# Varying a minibinder against a secreted Actinomyces protein

The target is a secreted protein from Actinomyces, or possibly one domain of it.

Target sequence: MSLTLPPSVLLALWLPSPSSRGAAVVEGQDGAHTVEDPTINDSDDSDGSGDPDDPLPLSAWMARVGRPTRVTAVLPAPADPIPGLPLALEAGEAVIHESGPGLRRLLVPSPSGTSMVWRVSALPTAAPPFDASQARREVHRATQEAIEALIELDLARERPDLADALNDLITAVIDPRILPPAVDPRRVELLERSARLLGICELALADDGAAATALQARRRAEVLRPLAAVARRGVSAATERWAPTSGAAG

Starting minibinder: LSEEEAKELRKEFKRIVREMREAYREGDDELLEEKMREKEEYREYMSEKMSHRGFLIGLKYAFDDE

The two are predicted to dock like this:
């Protein structure tokens, strides 16, 4: 079983190398994704063929905006909010996309039938960068704490379905065919470890258990929610990319 | 399944994953598919052999980066 990645994570991974293949990976088994981006046509005349508010296919939007100077996926949650629009928190995910000086976009996915609409808005304040080295250390420590908590809480006792689901997550890897070519293996490792930890925490939190007491469920949440927050930051740090031409190498 | 047997099974899994990623990096699609299938067979074997406690021990080693 492969790890499932949110569509915002996939989009952030492919935006630095925009392609129809990347759009197809983000779309997966859905119908074609569209982007509603009011920021695109402010500098163009309106004598083009369409209304500037008309949705674009995802691949066309990616080609139109070009390579970002910075991109990251964010996974806001009530216990770990990120400054931004309430729609990003409501969706639980978004992409931050920066093009040149002063043009920042927030892309929020919204399901539409069997497909997805990405709603774009201007983002007036830069999000702080993620420190990948710090994120790796925090995810490592949080993983150890999560395992100790699962052992102490005896979460999977007499629950073979939960034990099987946890084992599936521990042995899951990202299907390399959904990753851009030449992606940094250290970023893939951080992404896998963070996504796995997040999946474990979410699975354990979702099992509030008809068999578990309300007190046990509350204590479980108090232990696991901070660890899930660390995992979300690790996912974001793994997806953050900066263009090499912005004044510094690399 | 003893703790030592779980550790040996975990090392074998790490080897399969490492080889799978090398096959992808080298563009060897046939080997990549072979290693992905080997990973799934091993996952099924481990799920069959792991007790609840052996599973938690295996989880500990999966996240201890060597």
């Amino acid at each position: 079983m492969s790890l499932t990645l949110p569509p915002s994570v996939l989009l952030a991974l492919w935006l630095p190398s925009p392609s129809s293949r990347g759009a197809a990976v983000v779309e997966g088994q859905d119908g074609a994704h569209t982007v509603e981006d009011p920021t695109i046509n402010d500098s163009d005349d309106s004598d083009g063929s369409g209304d500037p508010d008309d949705p674009l296919p995802l691949s066309a939007w990616m080609a139109r905006v070009g390579r970002p100077t910075r991109v990251t996926a964010v996974l806001p949650a009530p216990a770990d909010p990120i400054p931004g629009l309430p729609l990003a928190l409501e969706a639980g995910e978004a992409v931050i996309h920066e093009s040149g000086p002063g043009l920042r976009r927030l892309l929020v996915p919204s399901p539409s039938g069997t497909s997805m609409v990405w709603r774009v808005s201007a983002l007036p304040t830069a999000a702080p960068p993620f420190d990948a080295s710090q994120a790796r250390r925090e995810v490592h420590r949080a993983t150890q704490e999560a395992i100790e908590a699962l052992i102490e809480l005896d979460l999977a006792r007499e629950r073979p379905d939960l034990a099987d689901a946890l084992n599936d997550l521990i042995t899951a890897v990202i299907d390399p065919r959904i990753l851009p070519p030449a992606v940094d293996p250290r970023r893939v490792e951080l992404l896998e470890r963070s996504a796995r930890l997040l999946g474990i925490c979410e699975l354990a939190l979702a099992d509030d258990g008809a068999a578990a007491t309300a007190l046990q469920a509350r204590r479980r949440a108090e232990v696991l929610r901070p660890l899930a927050a660390v995992a979300r930051r690790g996912v974001s740090a793994a997806t953050e990319r900066w263009a090499p031409t912005s004044g510094a190498a690399g | 399944l003893s703790e030592e047997e779980a550790k040996e099974l975990r090392k074998e899994f790490k080897r399969i994953v490492r080889e799978m990623r090398e096959a992808y990096r080298e563009g060897d699609d046939e080997l990549l598919e072979e290693k992905m299938r080997e990973k799934e067979e091993y996952r099924e074997y481990m799920s069959e052999k792991m007790s609840h406690r052996g599973f938690l021990i295996g989880l500990k080693y999966a996240f201890d980066d060597e």

Every structure here is a computed model, and every binding outcome is a prediction drawn from those models rather than a measurement.

## 1. M36→L/F63→Y

M36→L/F63→Y leaves predicted affinity about unchanged, so the starting design remains the incumbent. On binder helix 2, the shorter L36 only grazes target R177, against which methionine packs. On helix 3, Y63 keeps phenylalanine's contacts with target T143 and I147.

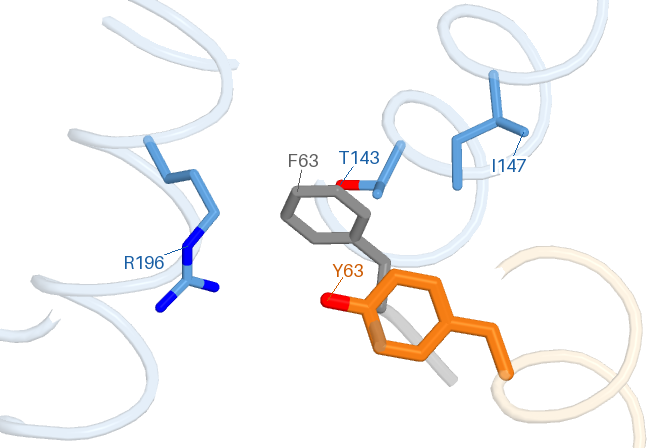
F63→Y near target T143 and I147, with the old binder overlaid on the new pose (old side chain gray, new orange, target residues blue). These views use one predicted model apiece and draw its polar contacts as dashes; the text goes by what most predictions agree on, which may be fewer bonds.

## 2. Y24→L/K39→I/R43→T

Y24→L/K39→I/R43→T is expected to reduce affinity sharply. In the incumbent, Y24 hydrogen-bonds to the target backbone at P176 and L179, K39 does so at target T171, and R43 forms a salt bridge with target D168. Leucine and isoleucine side chains cannot hydrogen-bond, and threonine is short and uncharged. Lost polar anchoring is a plausible cause, but the variant cannot be placed reliably on the target.

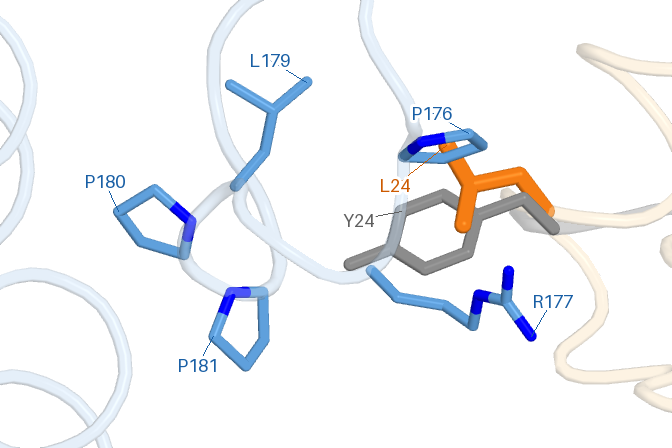
Y24→L near target P176, R177 and L179, with the variant overlaid on the earlier pose.

## 3. G58→W/F63→Y

The calculation has no real preference for G58→W/F63→Y. Binder W58 reaches target I170, where glycine makes no lasting contact. Binder Y63 stays against target T143, leaves I147 and gains a backbone hydrogen bond to H140. Extra hydrophobic contact does not automatically help.

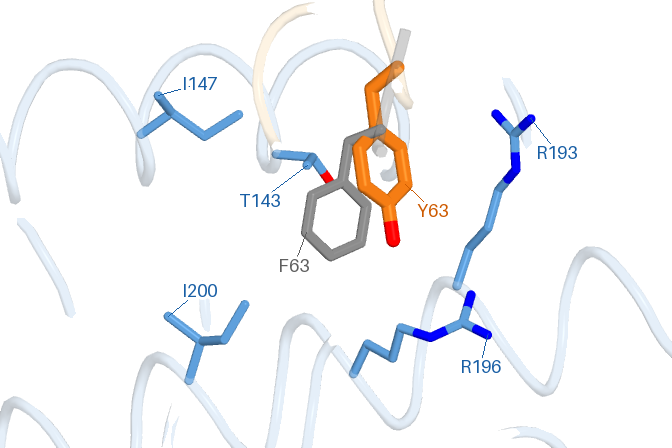
F63→Y among target T143, I147, R193 and R196.

## 4. F13→R

F13→R performs on a par with the incumbent in silico. This helix 1 position trades packing against target T171 for a hydrogen bond to the backbone of I170. It also brings positive charge near target R196, which may offset the new bond.

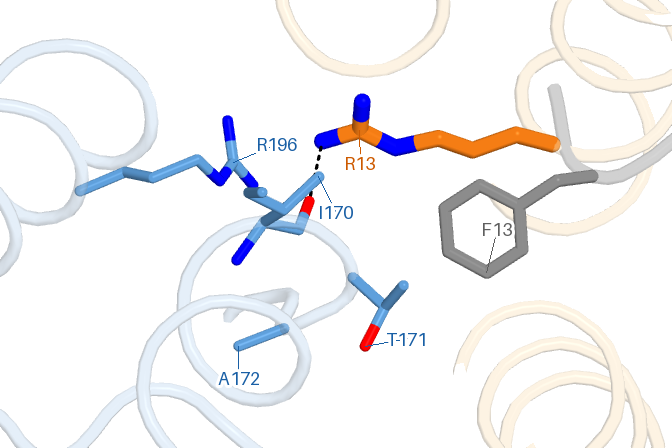
F13→R beside target I170, T171 and R196.

## 5. Y24→F/D65→E

Expected affinity holds steady with Y24→F/D65→E. Without its hydroxyl, binder residue 24 loses its hydrogen bonds to the target backbone, though the ring rests on target P176 and R177. Binder E65 gains a salt bridge with target R193 but approaches the like-charged E189. Gains and losses may cancel.

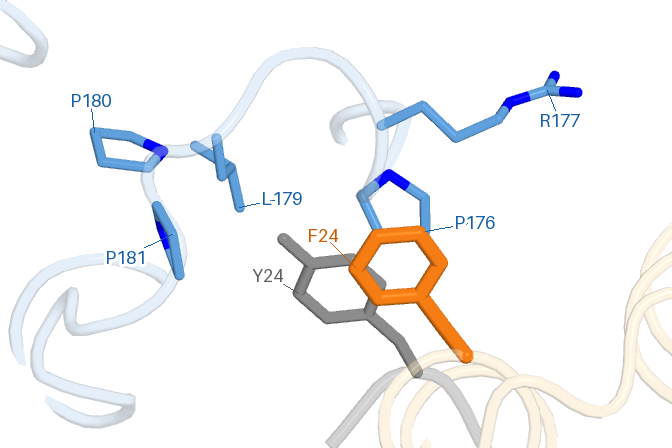
Y24→F beside target P176, R177 and L179.

## 6. L56→M

L56→M gives a comparable predicted binder. Both side chains lie against target L150 and I151, suggesting that this nonpolar patch accepts either a branched or a flexible hydrophobic partner.

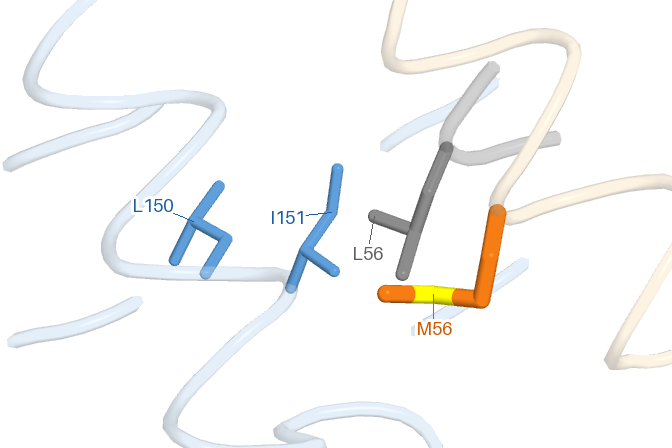
L56→M with target L150 and I151.

## 7. D65→I

D65→I is neither favored nor disfavored by the calculation. The binder's loop aspartate has no stable partner, whereas isoleucine touches target T143 and makes a backbone hydrogen bond to R193. These additions seem to matter little, and the starting design stays.

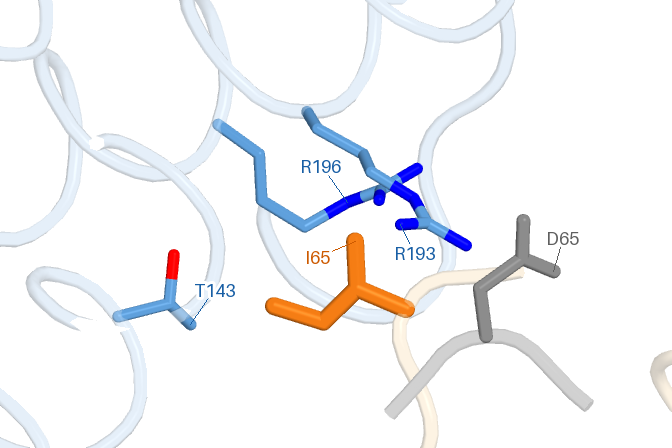
D65→I near target T143 and R193, with the old binder overlaid on the new pose.

## 8. K14→Y

K14→Y is expected to enhance affinity greatly and becomes the incumbent. The helix 1 lysine has no persistent target contact, and tyrosine only brushes target I170 and R196. Elsewhere, binder H52 shifts from target A156 to hydrogen-bond with the backbone of A163, and binder F55 and L56 gain packing on target T171 and I170, respectively. Binder M20 and K39 lose contacts. The interface may settle differently, but tyrosine's own contacts do not explain so large a gain.

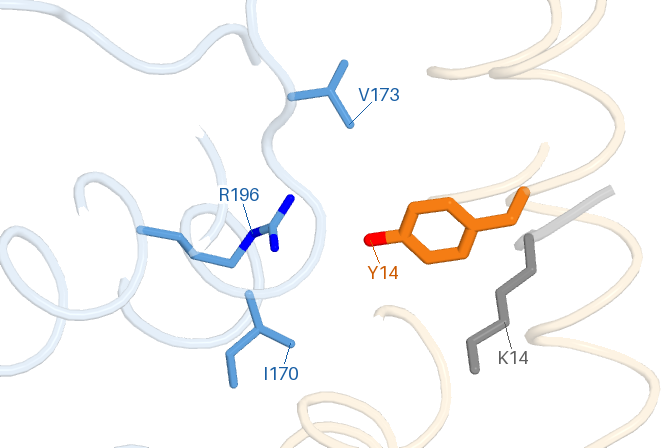
K14→Y near target I170, V173 and R196.

## 9. Y24→W

With Y24→W, predicted affinity stays level. The incumbent's Y24 now hydrogen-bonds to target R21 and lies against P176 and R177. Tryptophan gives up that bond and covers target P176 and L179, so there appears to be room for a larger ring.

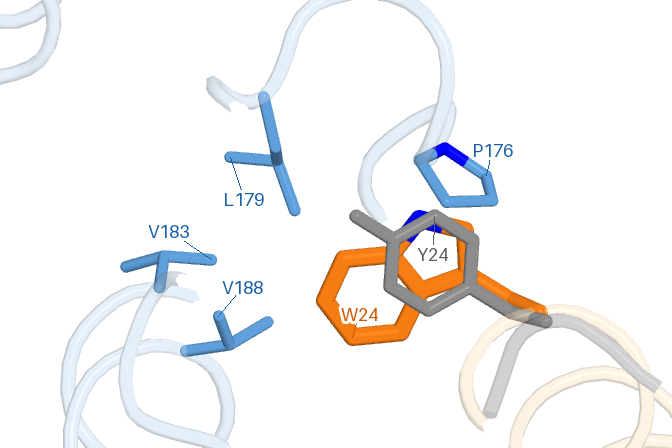
Y24→W near target P176 and L179, with the old binder overlaid on the new pose.

## 10. L32→F/L59→Y

L32→F/L59→Y outperforms the incumbent in silico, and both changes are kept. Binder F32 adds target P176 to leucine's contact with R177. Binder Y59 retains target T143, I147 and I170 while extending to R196 and I200. The aromatic rings probably fill these sites more fully, although neither is tested alone. Binder R10 and R21 also gain hydrogen bonds to the target backbone, with R10 now close to the positive target R196.

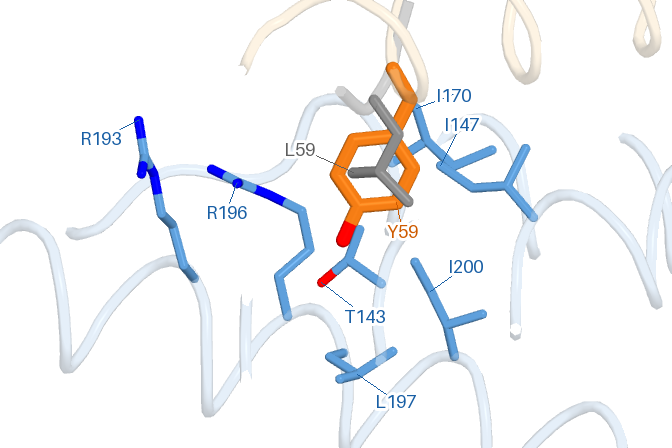
L59→Y among target T143, I147, I170, R196 and I200.

## 11. E33→V

E33→V makes no appreciable difference to the prediction. Neither side chain at this helix 2 position engages the target consistently, which may be why removing the charge is tolerated.

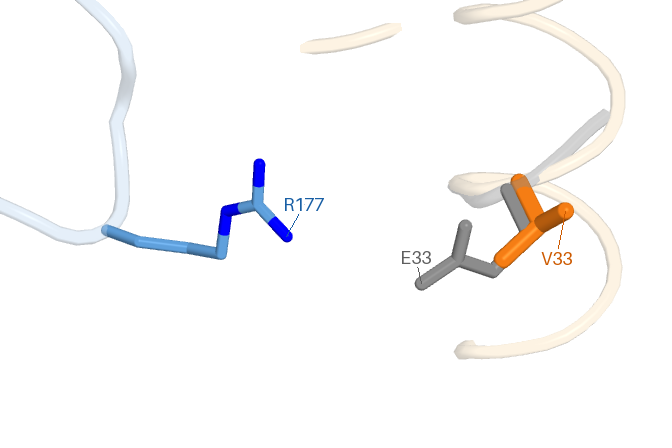
E33→V with target R177.

## 12. F13→Q/H52→L/K60→E

F13→Q/H52→L/K60→E is a far poorer predicted binder. Binder Q13 replaces ring packing on target T171 with a hydrogen bond to its backbone. Binder L52 still packs but cannot make histidine's hydrogen bonds to target N167 and the A163 backbone. Reversing the charge of binder K60 removes its salt bridge with target E148 and its contacts with Q144 and I147. The polar losses are likely contributors, though their shares cannot be separated.

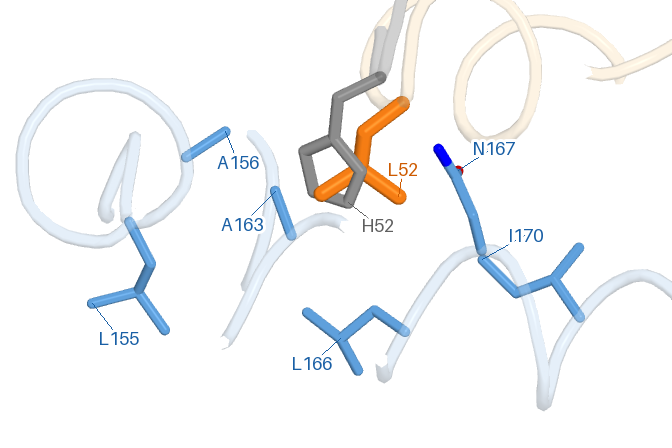
H52→L among target A156, A163, L166 and N167.

## 13. Y24→D

Y24→D roughly matches the incumbent in silico. Aspartate still touches target P176 but loses tyrosine's packing on R177 and its hydrogen bond to target R21. A salt bridge appears between binder E33 and target R177, perhaps compensating.

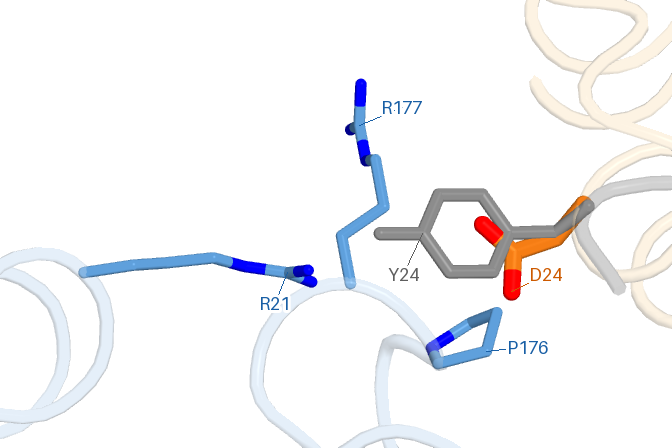
Y24→D near target R21, P176 and R177.

## 14. Y24→F

Y24→F alone is also neutral in the calculation. The ring stays on target P176 and R177, while the hydrogen bond to target R21 disappears. Together with the tryptophan and aspartate variants, this suggests that the bond is dispensable.

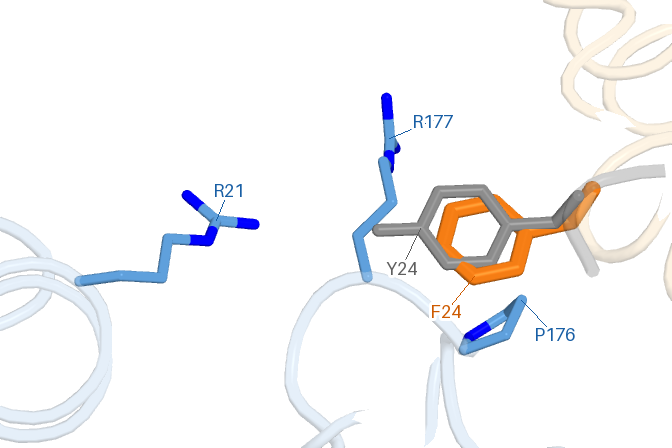
Y24→F near target R21, P176 and R177.

## 15. F55→S/Y59→L/F63→Y

The calculation disfavors F55→S/Y59→L/F63→Y. Binder F55 covers target N167, I170 and T171, a surface that serine hardly reaches. Binder L59 loses tyrosine's contacts with target T143 and I200. Binder Y63 gains a hydrogen bond to target R196, but thinner packing along helix 3 seems to outweigh it.

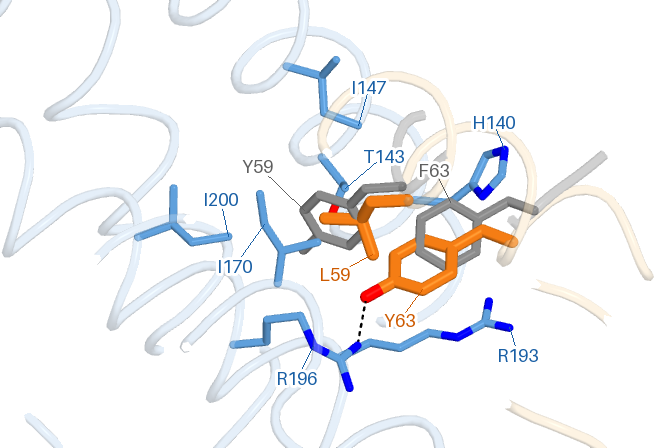
Y59→L and F63→Y among target T143, I147, I170, R196 and I200.

## 16. V17→A

V17→A yields a better predicted binder and is carried forward. Alanine touches target V173, as valine does. Around it, binder Y14 gains a hydrogen bond to the backbone of target I170, and binder R21 meets target V188. Binder R10 loses both its own bond to that backbone and its proximity to target R196. The smaller side chain may let helix 1 seat more comfortably.

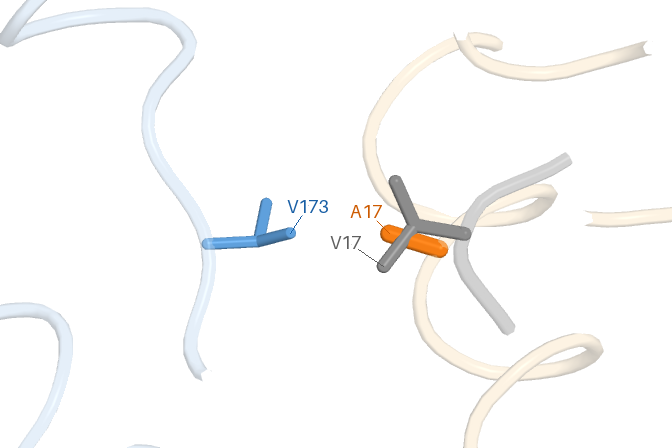
V17→A beside target V173.

## 17. R10→M/Y61→H/F63→Y

R10→M/Y61→H/F63→Y is favored by the calculation, and all three changes are kept. Binder M10 packs against target I170, which arginine only skims, plausibly giving it a more suitable nonpolar partner. Binder residue 61 has no lasting target contact in either form. Binder Y63 stays on target R193 and adds a hydrogen bond to R196, while binder R21 gains a salt bridge with target E189. No single change can take the credit, and F63→Y also appears in neutral and disfavored variants.

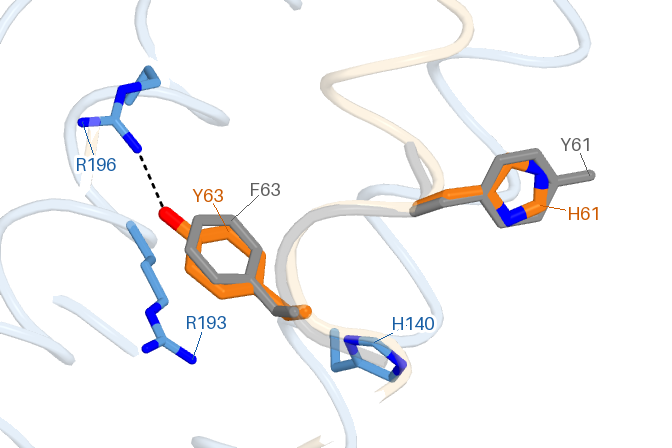
F63→Y and Y61→H with target H140, R193 and R196.

## The best design and what the target wants

Variant 17 is the best overall, a far better predicted binder than the start, with a confidently modeled interface. It carries R10→M/K14→Y/V17→A/L32→F/L59→Y/Y61→H/F63→Y.

Final sequence: LSEEEAKELMKEFYRIAREMREAYREGDDELFEEKMREKEEYREYMSEKMSHRGFLIGYKHAYDDE

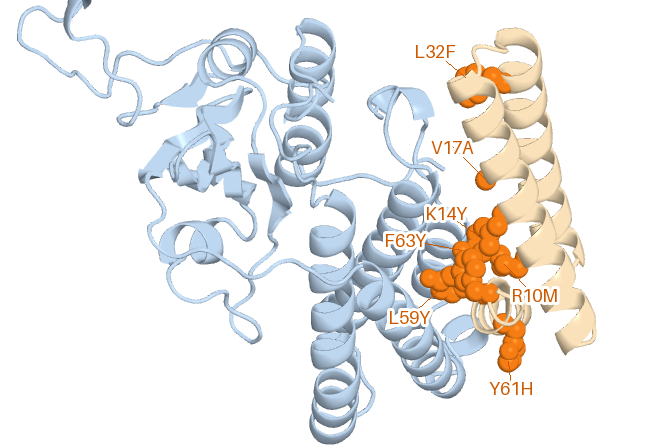
The final complex, with the target pale blue, the binder pale orange and side chains that differ from the start as orange spheres.

On binder helix 1, the predictions favor tyrosine at 14 and a small alanine at 17, the only gains isolated by single changes. The best model also places a nonpolar M10 against target I170 and pairs binder R21 with target E189 and E192. Helix 2 supplies an aromatic F32 for target P176 and R177, K39 for target V173, and a positive R43 for target D168.

On helix 3, the predictions favor aromatic rings at 55 and 59, with leucine or methionine at 56, covering the target surface around I147, I170 and T171. Polar partners flank them: binder H52 for target A163 and N167, binder K60 for target E148, and binder Y63 for target R196. Most of these preferences are inferred from grouped changes.

Binder positions 24, 33 and 65 tolerate the single changes tried without predicted benefit. The predictions argue against combinations that shrink the rings at 55 and 59, or that strip hydrogen bonds and complementary charges from 39, 43, 52 and 60.